# Mutations in a minibinder against a bacterial Nudix hydrolase domain-containing protein

The target was a bacterial Nudix hydrolase domain-containing protein.

Target sequence: MLLRVPIKHCKNCGTAVVYRIPDDGDTRERAICPACHTVHYENPLNVVGTIPVLGERVLLCKRNIEPRWGKWTLPAGFMELNETTAQGAARETDEEAGAEYEMEGLFAVISVVRVGQVHLFYRARLLSDKFDPGHETIEARLFTEEEIPWDEIAFRTVREALTHYFEDRRRGSFDRVHQLDIV

Starting binder sequence: SNYTKKEQRKIVDEFMAELERKFNAGELTWDDVLHKAEDFFDELKYVFGKALAEEFLEYFWYFRDALKWSGKSLSDLVDALRRVLEGLAKQ

Here is the predicted structure of the unmutated complex.
């Protein structure tokens, strides 16, 4: 079951929309304006972030916003128009942690099907242990795998990304992109 | 954890009715809804089981992030919580 907030009014003319299958061979209900006939499509959002690492330690950011205030997460946020997924991941890392790093490669693509989101995590190599966290981050801190407070990780997508990261690290190779489905 | 489907639906319906009453009275903020949702889902662990309640609360958090990003209203946040709870009650 897709969890969504329906579109209520036409973006073109303001008339209340109805959900029905368009007469053009489409197979899904769309929000359709009965006055101007505009069809409003809804697509997944992209979340982009990084797994920033210095040596054996991963950078986590302690959240200074609701929900999950005081829980730990990876630097991530919604992808913007006019950027690549790697550029968006870098931007979120700059904003949330103020870190110095080099982007490496795409590590994981996670479909969060019921909420219509795709989460993408890139590996990043930290160049220093100096951070300048933004106002949405209480603290940016480096953790070894053993130090990670798994019960205090904010979201399943972050737990999955970290788990697979350290599995690949123990294996000694980052030669695959993890494709994960949360259905 | 001995709740019937009817009892589960009633618990969800009663929570949503009170939340919507407060919303219509202008008594809620975004943070109020988030805190009330978290507290209610702690109770729902005993009604629906821990794993299912935690799964659906996390869906609400992802959904809330999307709504904030999209500049959606408090009304949309209340509606999102309703849809998450209705989805949970159908499990």
């Amino acid at each position: 079951m897709l969890l969504r907030v329906p579109i209520k009014h036409c973006k073109n003319c303001g008339t209340a929309v109805v959900y029905r299958i368009p007469d053009d061979g489409d197979t899904r209900e769309r929000a359709i304006c009965p006055a101007c006939h505009t069809v409003h499509y809804e697509n997944p959002l992209n979340v982009v972030g990084t797994i920033p690492v210095l040596g054996e330690r991963v950078l986590l950011c302690k959240r200074n916003i609701e929900p999950r205030w005081g829980k730990w997460t990876l630097p991530a946020g919604f992808m913007e128009l006019n950027e690549t997924t790697a550029q968006g991941a870098a931007r979120e890392t700059d904003e949330e942690a103020g870190a110095e790093y080099e982007m490496e490669g795409l590590f994981a693509v996670i479909s969060v099907v019921r909420v219509g989101q795709v989460h993408l995590f890139y590996r990043a190599r930290l160049l220093s242990d100096k951070f300048d966290p933004g106002h949405e981050t209480i603290e940016a801190r480096l953790f070894t795998e053993e130090e990670i407070p798994w019960d205090e990780i904010a979201f399943r997508t972050v737990r999955e990304a970290l788990t697979h990261y350290f599995e690949d690290r123990r294996r000694g190779s980052f030669d695959r992109v993890h494709q994960l489905d949360i259905v | 954890s001995n709740y019937t489907k009817k009892e589960q639906r009633k618990i969800v319906d009663e929570f949503m009715a009170e939340l919507e009453r407060k919303f219509n009275a202008g008594e809620l903020t975004w943070d109020d809804v988030l805190h009330k949702a978290e507290d209610f889902f702690d109770e729902l662990k005993y009604v629906f089981g821990k794993a299912l309640a935690e799964e659906f609360l996390e869906y609400f958090w992802y959904f809330r992030d999307a709504l904030k990003w999209s500049g959606k209203s408090l009304s949309d946040l209340v509606d999102a919580l309703r849809r998450v709870l209705e989805g949970l009650a159908k499990q």

All structures and binding effects described here were computed, and none was measured.

## Phe63 to His

Changing Phe63 to His in binder helix 3 was predicted to destabilize the complex severely. The phenyl ring had rested against the target's Leu3, Arg4 and Val5, whereas the mutant could not be placed reliably. A smaller, more polar ring may have weakened that packing without offering anything in return. The starting design remained the current lead.

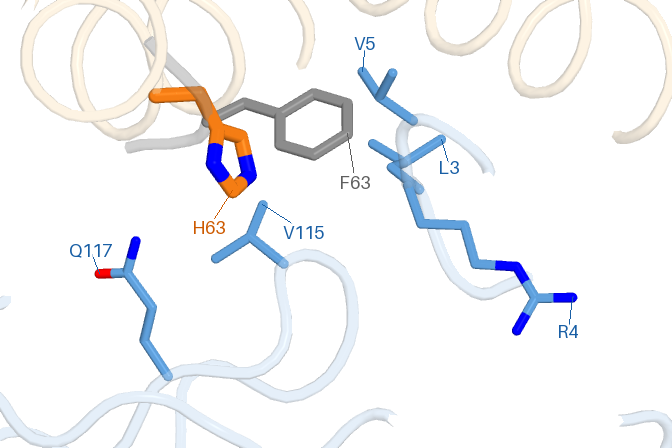
Phe63 to His overlaid on the earlier pose, with the old side chain gray, the new one orange, and target residues including Leu3, Arg4 and Val5 blue. Here and below, any dashes link polar atoms that lie close in one sampled model; the text counts only contacts that most of the models share.

## Asp79 to Ser

The Asp79 to Ser mutation in helix 4 left predicted binding essentially unchanged and was not kept. Aspartate had grazed target Val5, and serine grazed target Lys8, suggesting that neither contributed much.

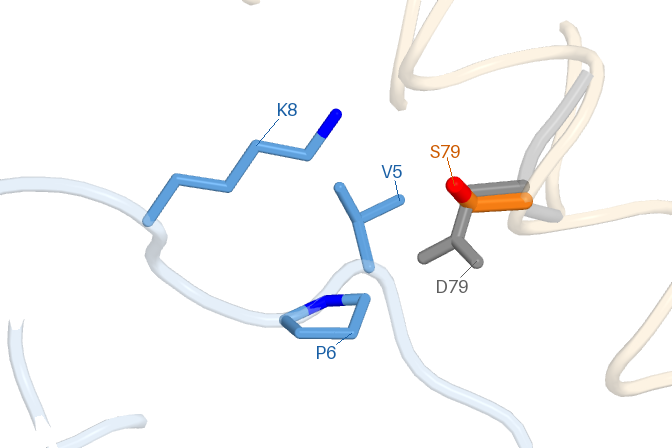
Asp79 to Ser, with target Val5, Pro6 and Lys8.

## His35 to Ala

The His35 to Ala mutant underperformed the current lead in silico and was set aside. This helix 2 histidine had no persistent target contact, yet its removal left the binding mode uncertain. The contacts did not explain the loss.

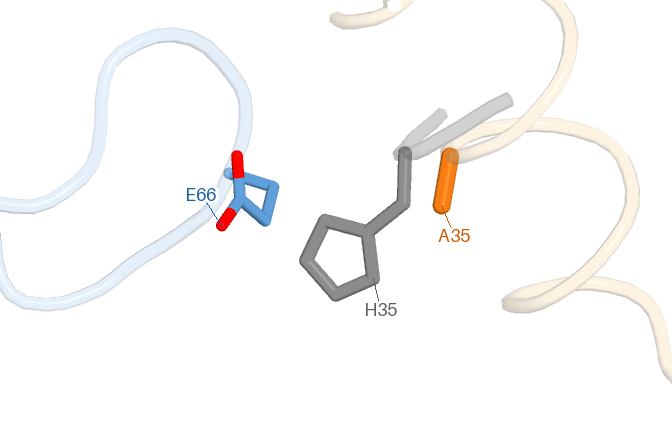
His35 to Ala, with target Glu66.

## Tyr59 to Arg

Mutating Tyr59 to Arg was predicted to diminish binding sharply. From helix 3, the tyrosine had packed against the target's Leu3, Arg114 and Val115, and no dependable arrangement emerged without it. Arginine probably suited the two hydrophobic residues poorly and brought a positive charge close to another. Tyr59 stayed.

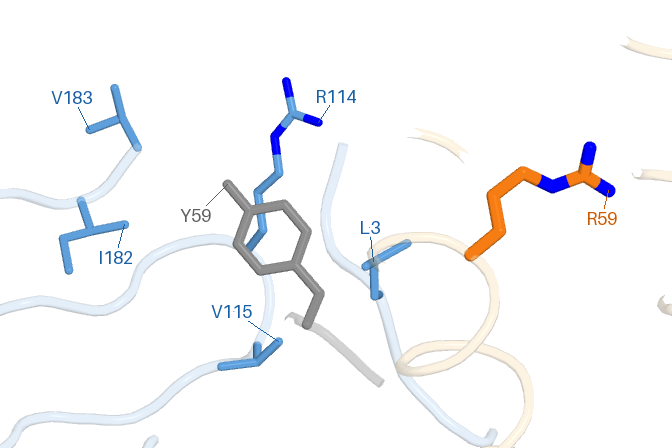
Tyr59 to Arg overlaid on the earlier pose, with target Leu3, Arg114 and Val115.

## Phe63 to Glu

With Phe63 changed to Glu, the binder outperformed the current lead in silico. Glutamate gave up the ring's packing against target Leu3 and Val5, but still lay against Arg4 and formed a hydrogen bond to the Val5 backbone. Elsewhere, binder Glu58 lost its packing against target Arg156.

The backbone bond, perhaps helped by a negative charge near the target's Arg4, may have repaid the loss of the phenyl ring in a way histidine could not. This mutant became the current lead.

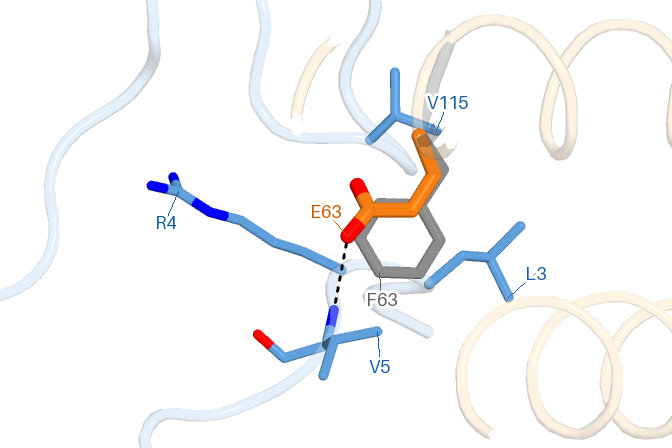
Phe63 to Glu, with target Leu3, Arg4 and Val5.

## Asp76 to Glu

Lengthening Asp76 to Glu was predicted to destabilize the complex greatly, and the current lead stood. The helix 4 aspartate had touched target Val5 and formed a salt bridge with target Lys8, while the mutant had no well-defined placement. Since the charge was preserved, the extra methylene may have moved the carboxylate out of position.

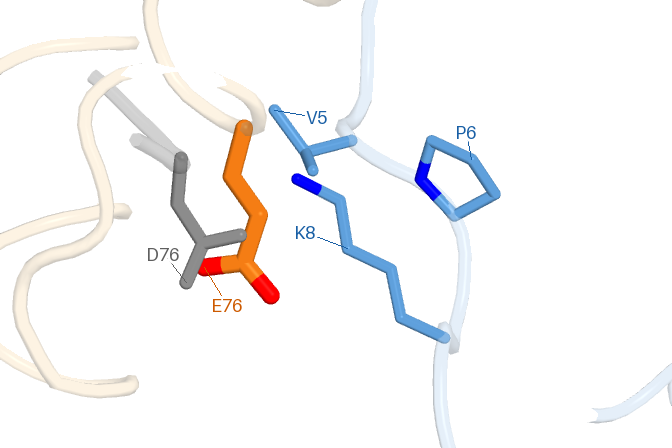
Asp76 to Glu overlaid on the earlier pose, with target Val5, Pro6 and Lys8.

## Asp65 to Glu

In silico, the Asp65 to Glu mutant underperformed by a wide margin and was dropped. Aspartate in helix 3 had sat against target Phe78, but with glutamate the binder's position became uncertain. The space beside that ring may accommodate only a short side chain.

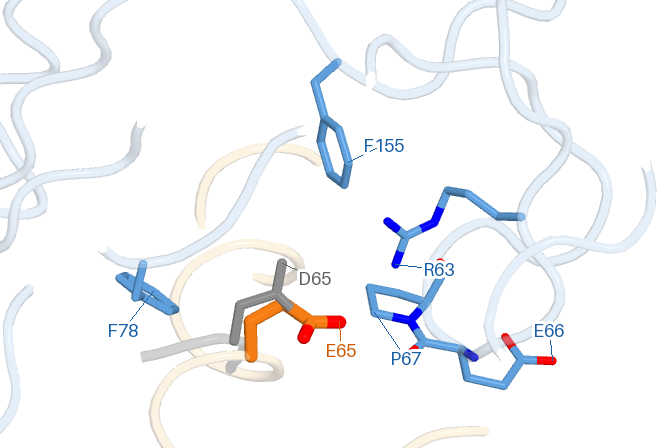
Asp65 to Glu overlaid on the earlier pose, with target Pro67, Phe78 and Phe155.

## Arg83 to Ile

The mutation of Arg83 to Ile in helix 4 was predicted to boost binding. Arginine had hydrogen-bonded to the backbone of target Leu2 and Arg4 and leaned on Pro6. Isoleucine instead packed against target Leu3 and Val5, while binder Val84 lost its contact with Leu3.

Covering these hydrophobic side chains was plausibly worth more than hydrogen bonds from a flexible arginine, which must compete with water. Ile83 joined Glu63 in the current lead.

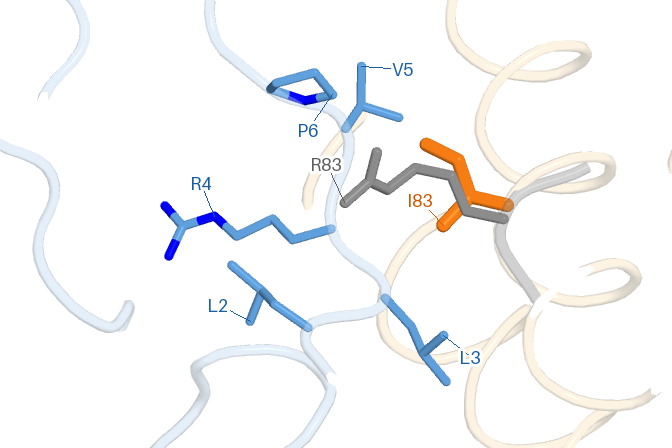
Arg83 to Ile, with target Leu2 through Pro6.

## Leu67 to Lys

Predicted binding diminished steeply when Leu67 was changed to Lys. The helix 3 leucine had made a hydrophobic contact with target Val5, and the mutant found no convincing fit. Placing a charged amine against that nonpolar surface was probably costly, so leucine was retained.

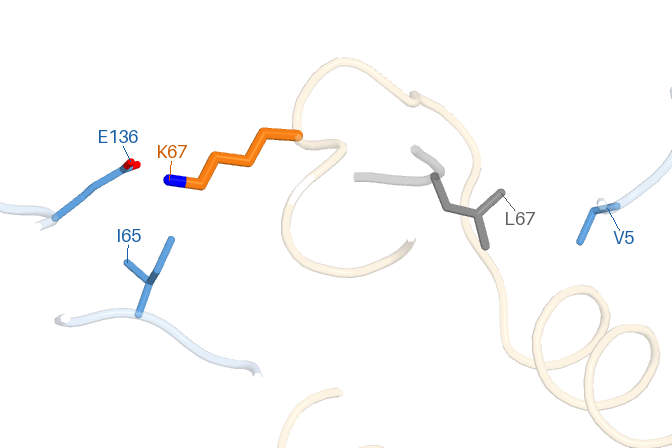
Leu67 to Lys overlaid on the earlier pose, with target Val5, Ile65 and Glu136.

## Ala80 to Tyr

The Ala80 to Tyr mutant, altered in helix 4, heavily underperformed in silico. Alanine had only brushed target Val5, whereas tyrosine packed against Leu3, Arg4 and Val5 and hydrogen-bonded to the Leu3 backbone. However, binder Glu63 lost both its contact with target Arg4 and its bond to the Val5 backbone. The bulky ring appeared to gain its contacts at the expense of more valuable ones, and it was not carried forward.

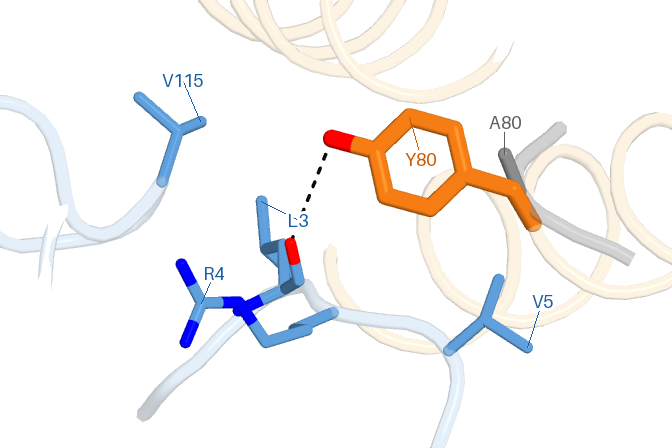
Ala80 to Tyr, with target Leu3, Arg4 and Val5.

## Asp76 to Asn

Converting Asp76 to Asn was predicted to diminish binding drastically. In the current lead, aspartate formed a salt bridge with target Lys8; with the neutral amide, no reliable complex emerged. Together with the glutamate mutant, this suggested that the position needed both a negative charge and a short reach. Asp76 stayed.

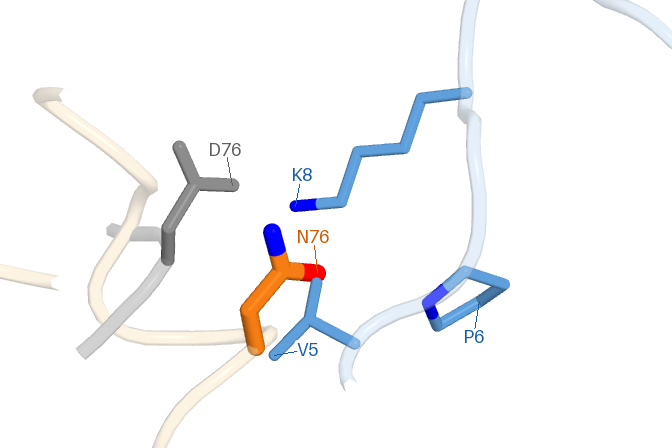
Asp76 to Asn overlaid on the earlier pose, with target Val5, Pro6 and Lys8.

## Ser70 to Gln

Changing Ser70 to Gln in helix 3 was predicted to stabilize the complex. Serine had made no lasting target contact, and glutamine only just reached target Arg4 and Leu45. Larger changes appeared in helix 2, where binder Leu34 gained packing against target Glu66 and Pro67, and binder His35 gained a hydrogen bond to Glu66. Meanwhile, binder Trp69 lost its contact with target Glu80.

The benefit may therefore have come partly from a shift in how the binder sat. Gln70 was added to the current lead.

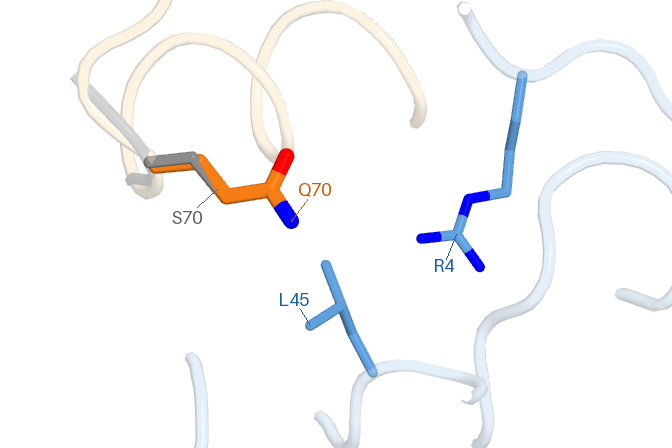
Ser70 to Gln, with target Arg4 and Leu45.

## Gln70 to Val

The Gln70 to Val mutant underperformed badly in silico and was discarded. Glutamine's light touch on target Arg4 and Leu45 gave way to an uncertain binding mode. Such slight contacts hardly explained so large a loss, though valine's shorter reach, lack of polarity and branching near the helix backbone could all have contributed.

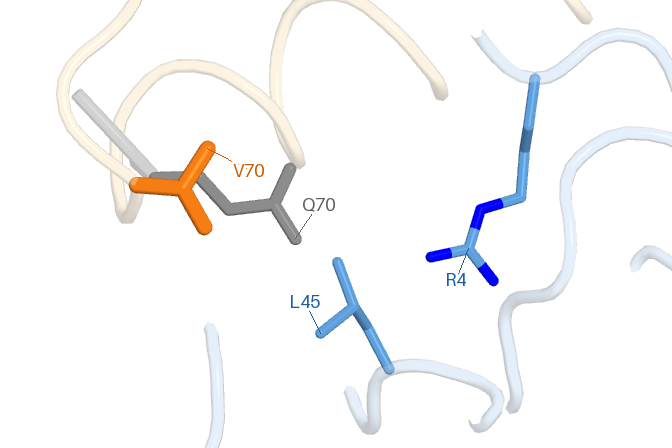
Gln70 to Val overlaid on the earlier pose, with target Arg4 and Leu45.

## Lys6 to Ala

Trimming Lys6 to Ala made no appreciable difference to predicted binding. Neither side chain engaged the target consistently, as expected for a helix 1 position away from the interface. The current lead kept its lysine.

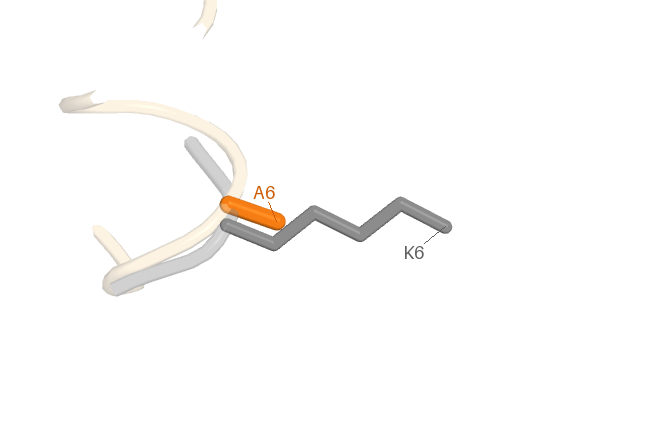
Lys6 to Ala, with no target residue near enough to be drawn.

## Ala66 to Phe

Enlarging Ala66 to Phe in helix 3 was predicted to destabilize the complex strongly. Alanine had nestled against target Phe78. Phenylalanine kept that contact and reached target Arg4 and Leu45, and binder Tyr62 gained packing against target Gln117. However, binder Leu34 lost its contact with target Pro67, as did binder Leu67 with target Val5. The ring may have wedged other parts of the interface apart, and alanine was retained.

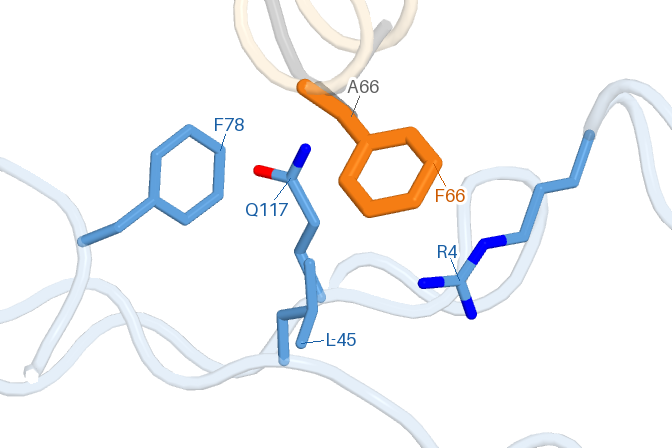
Ala66 to Phe, with target Arg4, Leu45, Phe78 and Gln117.

## The final design

The best design combined Phe63 to Glu, Ser70 to Gln and Arg83 to Ile. It far outperformed the starting binder in silico, and its interface was predicted with confidence.

Final binder sequence: SNYTKKEQRKIVDEFMAELERKFNAGELTWDDVLHKAEDFFDELKYVFGKALAEEFLEYFWYERDALKWQGKSLSDLVDALRIVLEGLAKQ

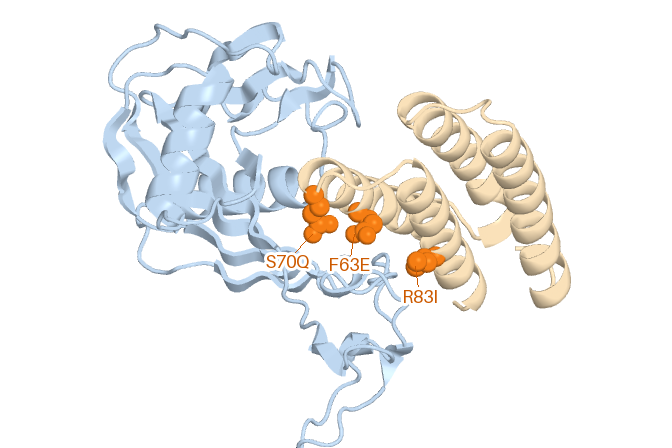
The whole final complex, with the target pale blue, the binder pale orange and the side chains that differ from the start as orange spheres.

## What this target wants from a binder

The predictions favored an interface centred on binder helix 3. Its aromatic residues covered much of the site: Tyr59 met target Leu3, Arg114 and Val115, Trp61 met Pro67 and Arg68, Tyr62 met Val112, His119 and Phe155, and Trp69 met Phe78. Binder Glu58 added a salt bridge to target Arg159. Of these binder residues, only Tyr59 was tested.

Along the target's N-terminal loop, the preferred binder residues were glutamate at 63 for a backbone hydrogen bond, hydrophobic side chains at 67 and 83 against Val5, and aspartate at 76 opposite Lys8. Beside target Phe78, the short Asp65 and Ala66 fared better than larger replacements. Glutamine was favored at binder position 70, as was histidine at 35, which bonded to target Glu66 in the final model.

The predictions argued against positive charges at binder positions 59 and 67, histidine at 63, valine at 70, and even conservative changes to Asp65 or Asp76. They also disfavored large rings at 66 and 80, which added contacts of their own while costing others elsewhere.